Editing a nanobody against an LpdD-like protein

The target is an LpdD-like chaperone-like domain-containing protein from Clostridium: MIKIERCYKNINIKLEAIFVGDDLCAVVTGGDKPHVGAISVYSKEEGIKTISLKNHKDYIIGEIFINSIKDSFNGNISVSCGIHIDNISKEQIEDIYECCNKIFQESKVELYKVTTNLNEVEK

The starting nanobody, numbered sequentially along its chain, is: EVQLVESGGGLVKPGGSLRLSCAASGFTFSSHPMAWFRQAPGKEREFVSAIETDGNSFYVDSVKGRFTISRDNAKNSLYLQMNSLRAEDTAVYYCAATYKDDRGRGINFYWGQGTLVTVSS

Predicted structure:
Amino acid sequence: MIKIERCYKNINIKLEAIFVGDDLCAVVTGGDKPHVGAISVYSKEEGIKTISLKNHKDYIIGEIFINSIKDSFNGNISVSCGIHIDNISKEQIEDIYECCNKIFQESKVELYKVTTNLNEVEK
Amino acid sequence: EVQLVESGGGLVKPGGSLRLSCAASGFTFSSHPMAWFRQAPGKEREFVSAIETDGNSFYVDSVKGRFTISRDNAKNSLYLQMNSLRAEDTAVYYCAATYKDDRGRGINFYWGQGTLVTVSS
Repeated sequence: MIKIERCYKNINIKLEAIFVGDDLCAVVTGGDKPHVGAISVYSKEEGIKTISLKNHKDYIIGEIFINSIKDSFNGNISVSCGIHIDNISKEQIEDIYECCNKIFQESKVELYKVTTNLNEVEK
Repeated sequence: EVQLVESGGGLVKPGGSLRLSCAASGFTFSSHPMAWFRQAPGKEREFVSAIETDGNSFYVDSVKGRFTISRDNAKNSLYLQMNSLRAEDTAVYYCAATYKDDRGRGINFYWGQGTLVTVSS
């Protein structure tokens, strides 16, 4: 299980991810009222497919997460995103992306670390 | 055939420095994220550092500020500069190349044979 939570300029964002067999299921939440704004799924065969709820741009964050790991990670990936701040400013939007980028880089470190707990596949 | 050959290991006193090298062949080096792992006697192999194809790098907390990973795509080489070495850094260090495999779990690696680093008074 991967869990990363960071507070950046008073904006709190959390990533939680579990392995589902060989696949990864992630949830990215934050702000004042965490929720589900978009869900994305990735496979090599189908690429990224996203369902966004009305007027939510959370899909941008979820697709960034998928794109950050899909070239190295072998399984399918799902991510549910919901970050909400009432009356969000342009500066706060930029701060959210910066915080998410840091969290996603840390999640890569955790994925590399978890590899030491999996059986090595000999080719 | 993919080959990863580490060098630069040896005996060093605490506080000292070593530079590890990894010569890669048999694949398009510039298209693969690369990593260093290490395995101390009696312990499981553990992640140390990784570097992406664009040069973006990652470190476990225990080596941040002391170790620097780098790559030279023209020479198909991966490096690990290790400064301020401590006894707990004693391990066999492995070069690793990522690859995609439909049947793989997590991140898949080709491994080198390792180079021994001993940090002792």

Every structure and binding outcome here is computed, and none is measured.

Does the F58N variant bind better or worse than the starting design, our initial template? Far worse, the prediction says. In the binder's CDR2 loop, F58 lies against Q105, K108 and V109 on a target helix. Asparagine is smaller and polar, so it probably cannot cover that surface, though the variant's pose is too uncertain to read its contacts.

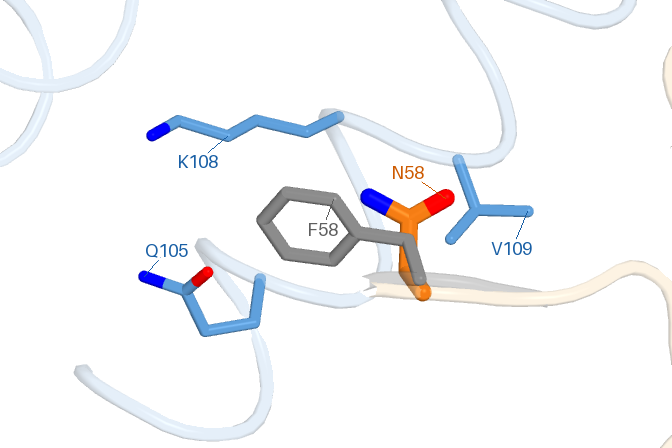
F58N is overlaid on the earlier pose, with the old side chain gray, the new one orange and target Q105, K108 and V109 blue. Dashes in these pictures mark polar contacts in a single prediction; the text follows the consensus of the predictions, so the two can differ.

Would H32Y hurt the binder's grip? No, it is predicted to improve it, and this variant becomes the template. Neither histidine nor tyrosine at this CDR1 position touches the target consistently, and binder V60 loses contact with target K113. The contacts do not explain the gain.

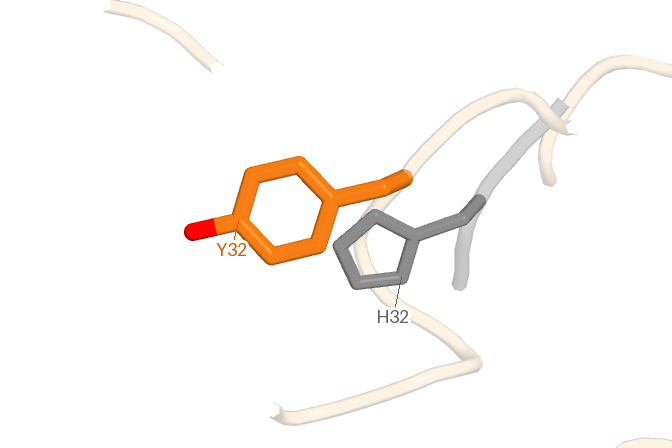
H32Y is shown with no target residue near enough to draw.

Which way does binding move with I107L? Sharply downward in the prediction. In CDR3, I107 nestles against target S72, F73, L111, Y112 and T115. Leucine lets go of F73 and L111, while binder K100 and D101 lose hydrogen bonds to target F73 and N74, respectively. Moving the side chain's branch point seems to unsettle the loop in this template.

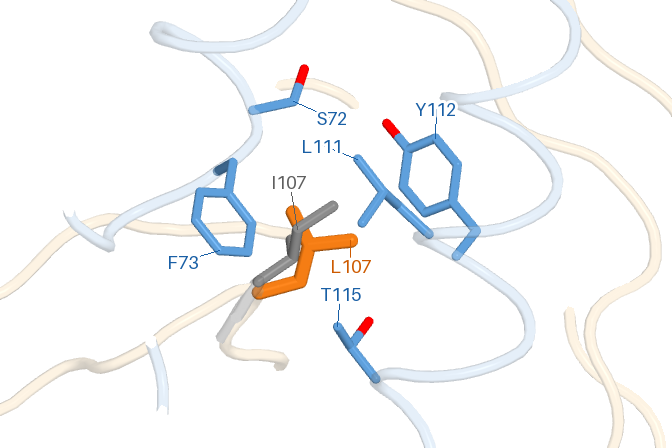
I107L is shown among target S72, F73, L111, Y112 and T115.

Is R105E good or bad for binding? Very bad, as modelled. The CDR3 arginine forms a salt bridge with target D22, whereas glutamate only grazes D22 and N74. Binder K100 and G106 also lose hydrogen bonds to the target backbone. A negative charge beside an aspartate plausibly pushes the loop away.

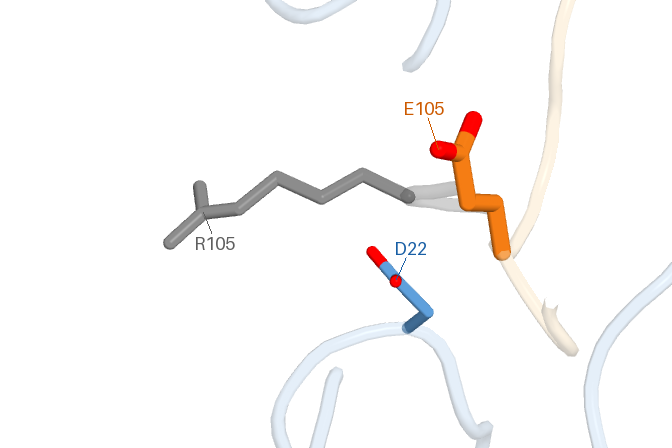
R105E appears beside target D22, with the old binder overlaid on the new pose.

Does R105W bind better or worse than the template? Worse, with a large drop in predicted binding. Arginine's contacts with target D22 vanish, and tryptophan finds no lasting partner. Charge repulsion cannot be the reason here, so perhaps the rigid, bulky ring fails where a flexible polar chain can reach the target.

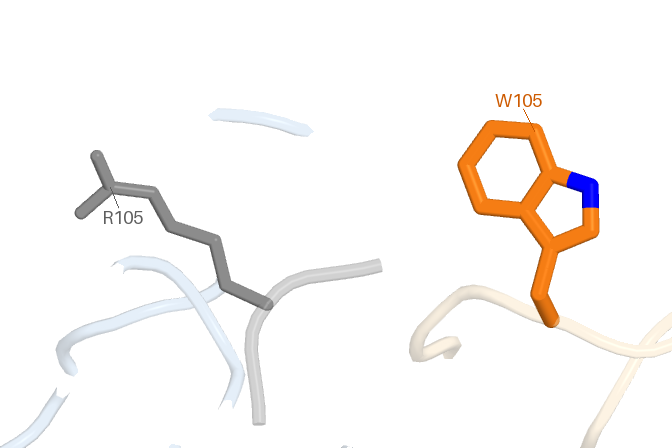
R105W is shown with the old binder overlaid on the new pose and no target residue close enough to draw.

Would D101S weaken the binder's hold? No, it is expected to strengthen it, and the edit joins H32Y in the template. Either residue at this CDR3 position hydrogen-bonds to target N74 through its backbone. Elsewhere, binder V60 regains target K113, and binder I107 loses a backbone hydrogen bond to target N119. The negative charge appears dispensable, but the contacts offer no clear reason for the improvement.

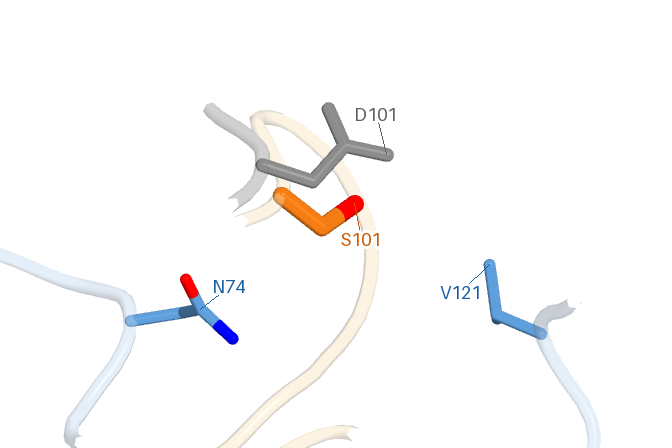
D101S is shown with target N74 and V121.

In which direction does G106E take binding? Steeply down, by prediction. G106 in CDR3 makes a backbone-to-backbone hydrogen bond with target N74. Glutamate keeps a bond to N74 but loses that backbone pairing, and the pose shifts, costing contacts with target Q105 and Y112. Glycine, having no side chain, probably permits a close approach or a bend that larger residues resist.

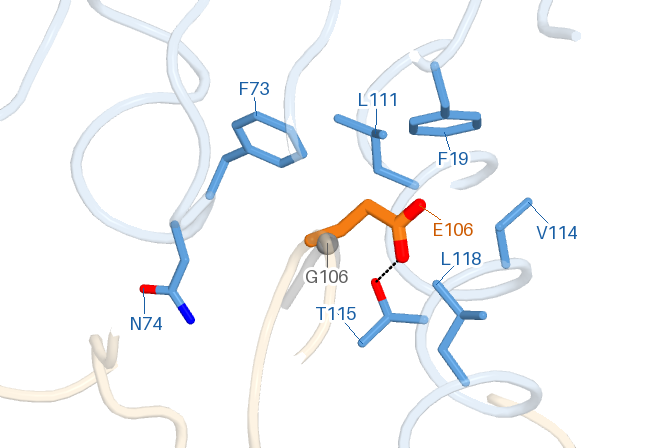
G106E is shown with target F19, F73, N74, L111, V114, T115 and L118.

Good or bad for binding: I107F? Bad, in the computed result. Compared with isoleucine, the ring adds target F73 but trades packing against target T115 for a backbone hydrogen bond. New hydrogen bonds form elsewhere in CDR3, yet binder A35 and F58 both lose target Y112. The extra bulk may suit its immediate neighbours at the expense of the wider fit.

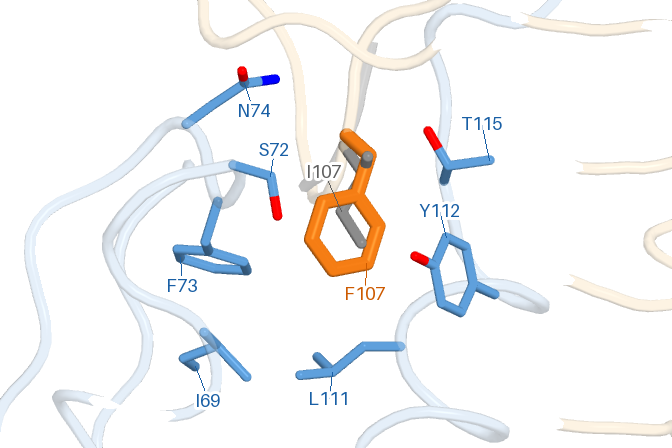
I107F is shown among target I69, S72, F73, N74, L111, Y112 and T115.

Suppose we order F58H: should we expect better or worse binding than the template's? Much worse, according to the prediction. Phenylalanine now covers target K108, V109 and Y112, and histidine retains only K108. Nearby, binder N56 loses its hydrogen bond to target Q105. An aromatic ring alone seems insufficient when it is smaller and more polar.

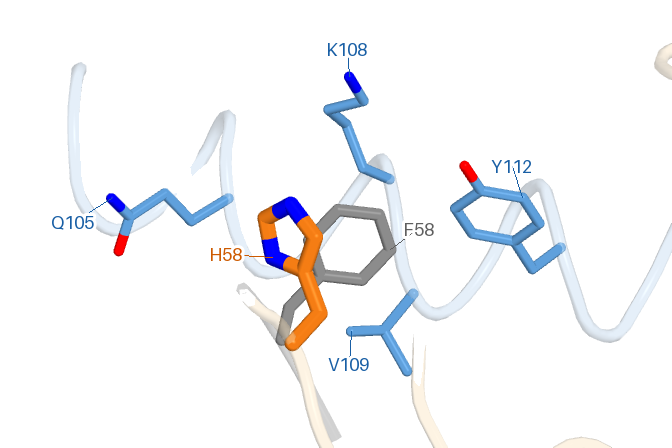
F58H is shown beside target Q105, K108, V109 and Y112.

Would G106L+F109W hurt the grip? Yes, predicted binding weakens greatly. In CDR3, leucine reaches target F19 and F73 but gives up glycine's backbone hydrogen bonds to target N74. Tryptophan rests on target Y112, as phenylalanine does. The lost backbone pairing echoes G106E and casts suspicion on the leucine, although neither edit is tested alone.

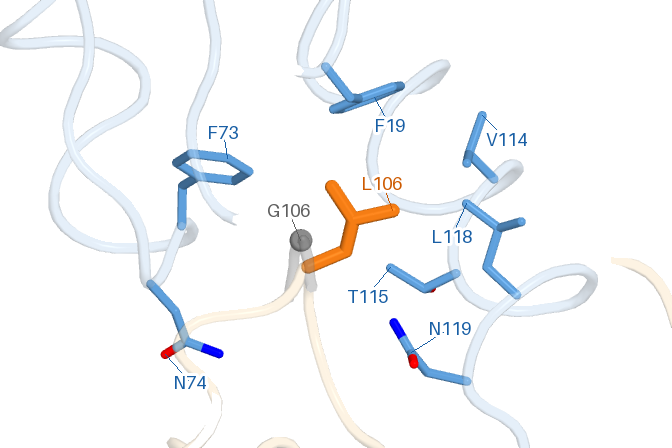
G106L is shown with target F19, F73, N74, V114, T115, L118 and N119.

Which way does A35I send binding? Far downward, as computed. Both alanine and isoleucine at this CDR1 position touch target Y112, but with isoleucine the surrounding contacts rearrange. Binder F58 loses Y112, and binder F47 exchanges target V109 for T116. Although binder E52 gains a hydrogen bond to Y112, the branched side chain probably crowds the space around that tyrosine.

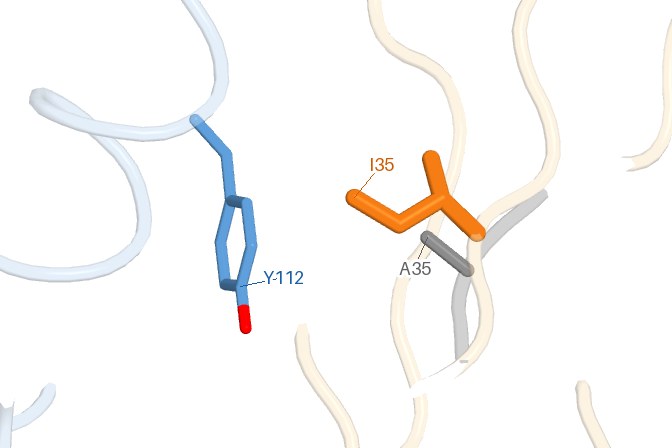
A35I is shown next to target Y112.

Is N108D good or bad? Neither: predicted binding is about the same, and the template stays. Asparagine in CDR3 only brushes target N74 and N119, while aspartate hydrogen-bonds to N74. Binder S101 and R105 gain bonds to N74 too. These may merely repay the cost of drawing polar groups out of water.

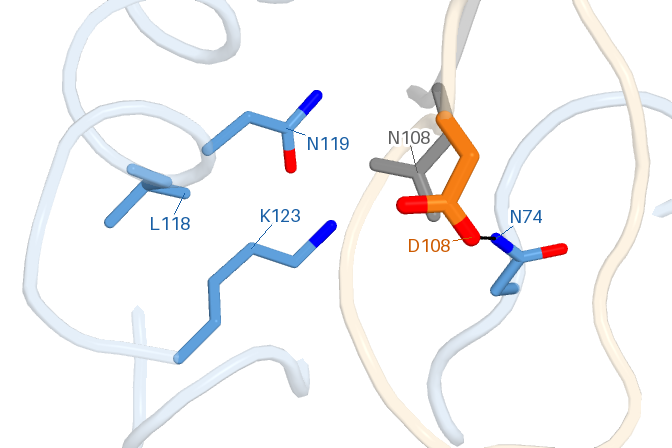
N108D is shown with target N74, L118, N119 and K123.

Does I107L+N108S bind better or worse than the template? Better, the prediction says, and both edits are carried forward. Leucine keeps isoleucine's packing partners, adding target F73 and a backbone hydrogen bond to target T115. Serine turns a glancing contact with target N74 into a hydrogen bond, and binder F37 and T98 now engage target Y112.

Recall that I107L alone fares badly in a template lacking both S101 and S108. Its fit apparently depends on the surrounding loop, and we cannot divide the credit between the paired edits.

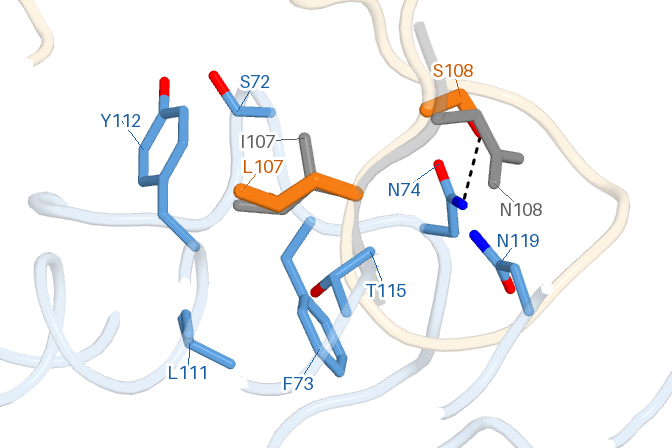
I107L+N108S is shown among target S72, F73, N74, L111, Y112, T115 and N119.

Would F58A+Y99V loosen the binder's hold? Yes, severely, in the prediction. Alanine only skims target Q105 and V109, where phenylalanine covers K108, V109 and Y112. In CDR3, valine replaces tyrosine's faint contacts with target S72 and N74 by leaning on target L118. That loop gains other contacts, but binder F47, E52 and N56 each lose one. The earlier edits at 58 make the missing ring a likely cause, without clearing Y99V.

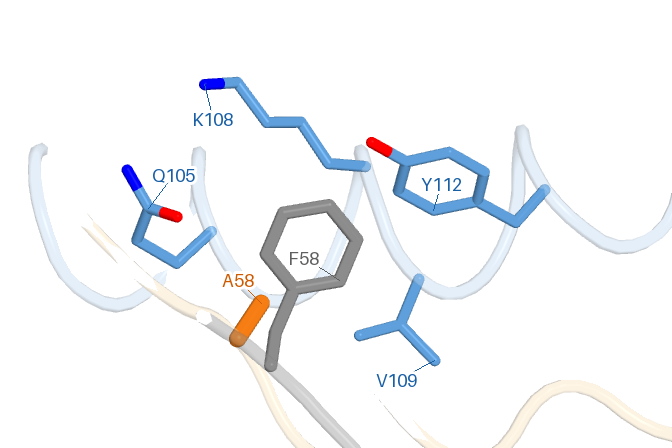
F58A is shown beside target Q105, K108, V109 and Y112.

In which direction does R105Q move binding? Neither way to speak of, as modelled, so the template keeps arginine. Glutamine preserves the hydrogen bond to the backbone of target G21 and the contact with target L118, while touching target F19 in place of D22. A positive charge therefore seems unnecessary in this template, provided a flexible side chain can donate a hydrogen bond.

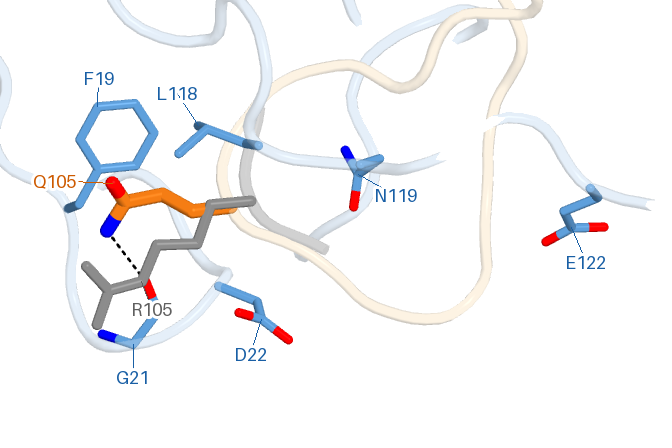
R105Q is shown with target F19, G21, D22, L118, N119 and E122.

The best design overall is H32Y+D101S+I107L+N108S, predicted to bind far better than the start, with a confidently modelled interface. Its sequence is: EVQLVESGGGLVKPGGSLRLSCAASGFTFSSYPMAWFRQAPGKEREFVSAIETDGNSFYVDSVKGRFTISRDNAKNSLYLQMNSLRAEDTAVYYCAATYKSDRGRGLSFYWGQGTLVTVSS

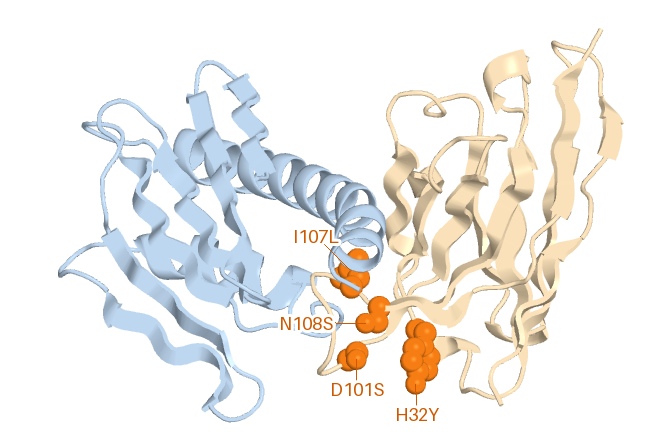
The final complex shows the target in pale blue, the binder in pale orange and the side chains that differ from the start as orange spheres.

What, then, does this target want? Along its helix, the predictions favor a hydrophobic cradle for target Y112, built from binder A35, F37, F47, A50, F58, L107 and F109. Position 35 does better small, and 58 does best as phenylalanine. At the edge, binder E52 forms a salt bridge with target K108, and binder N56 hydrogen-bonds to target Q105.

Along the target loop from K70 to N74, the predictions favor a close-fitting CDR3, with K100 bonding to the target backbone and glycine at 106 pairing with N74. They prefer an aliphatic side chain at binder 107, with leucine succeeding alongside serines at 101 and 108, and arginine or glutamine at 105. Tyrosine at 32 is favored for reasons the contacts leave open.

They argue against smaller or polar residues at binder 58, added bulk at 35, 106 or 107, and glutamate or tryptophan at 105. Extra contacts alone do not assure better predicted binding, so judge an edit by whether the binder still fits both the helix and the loop.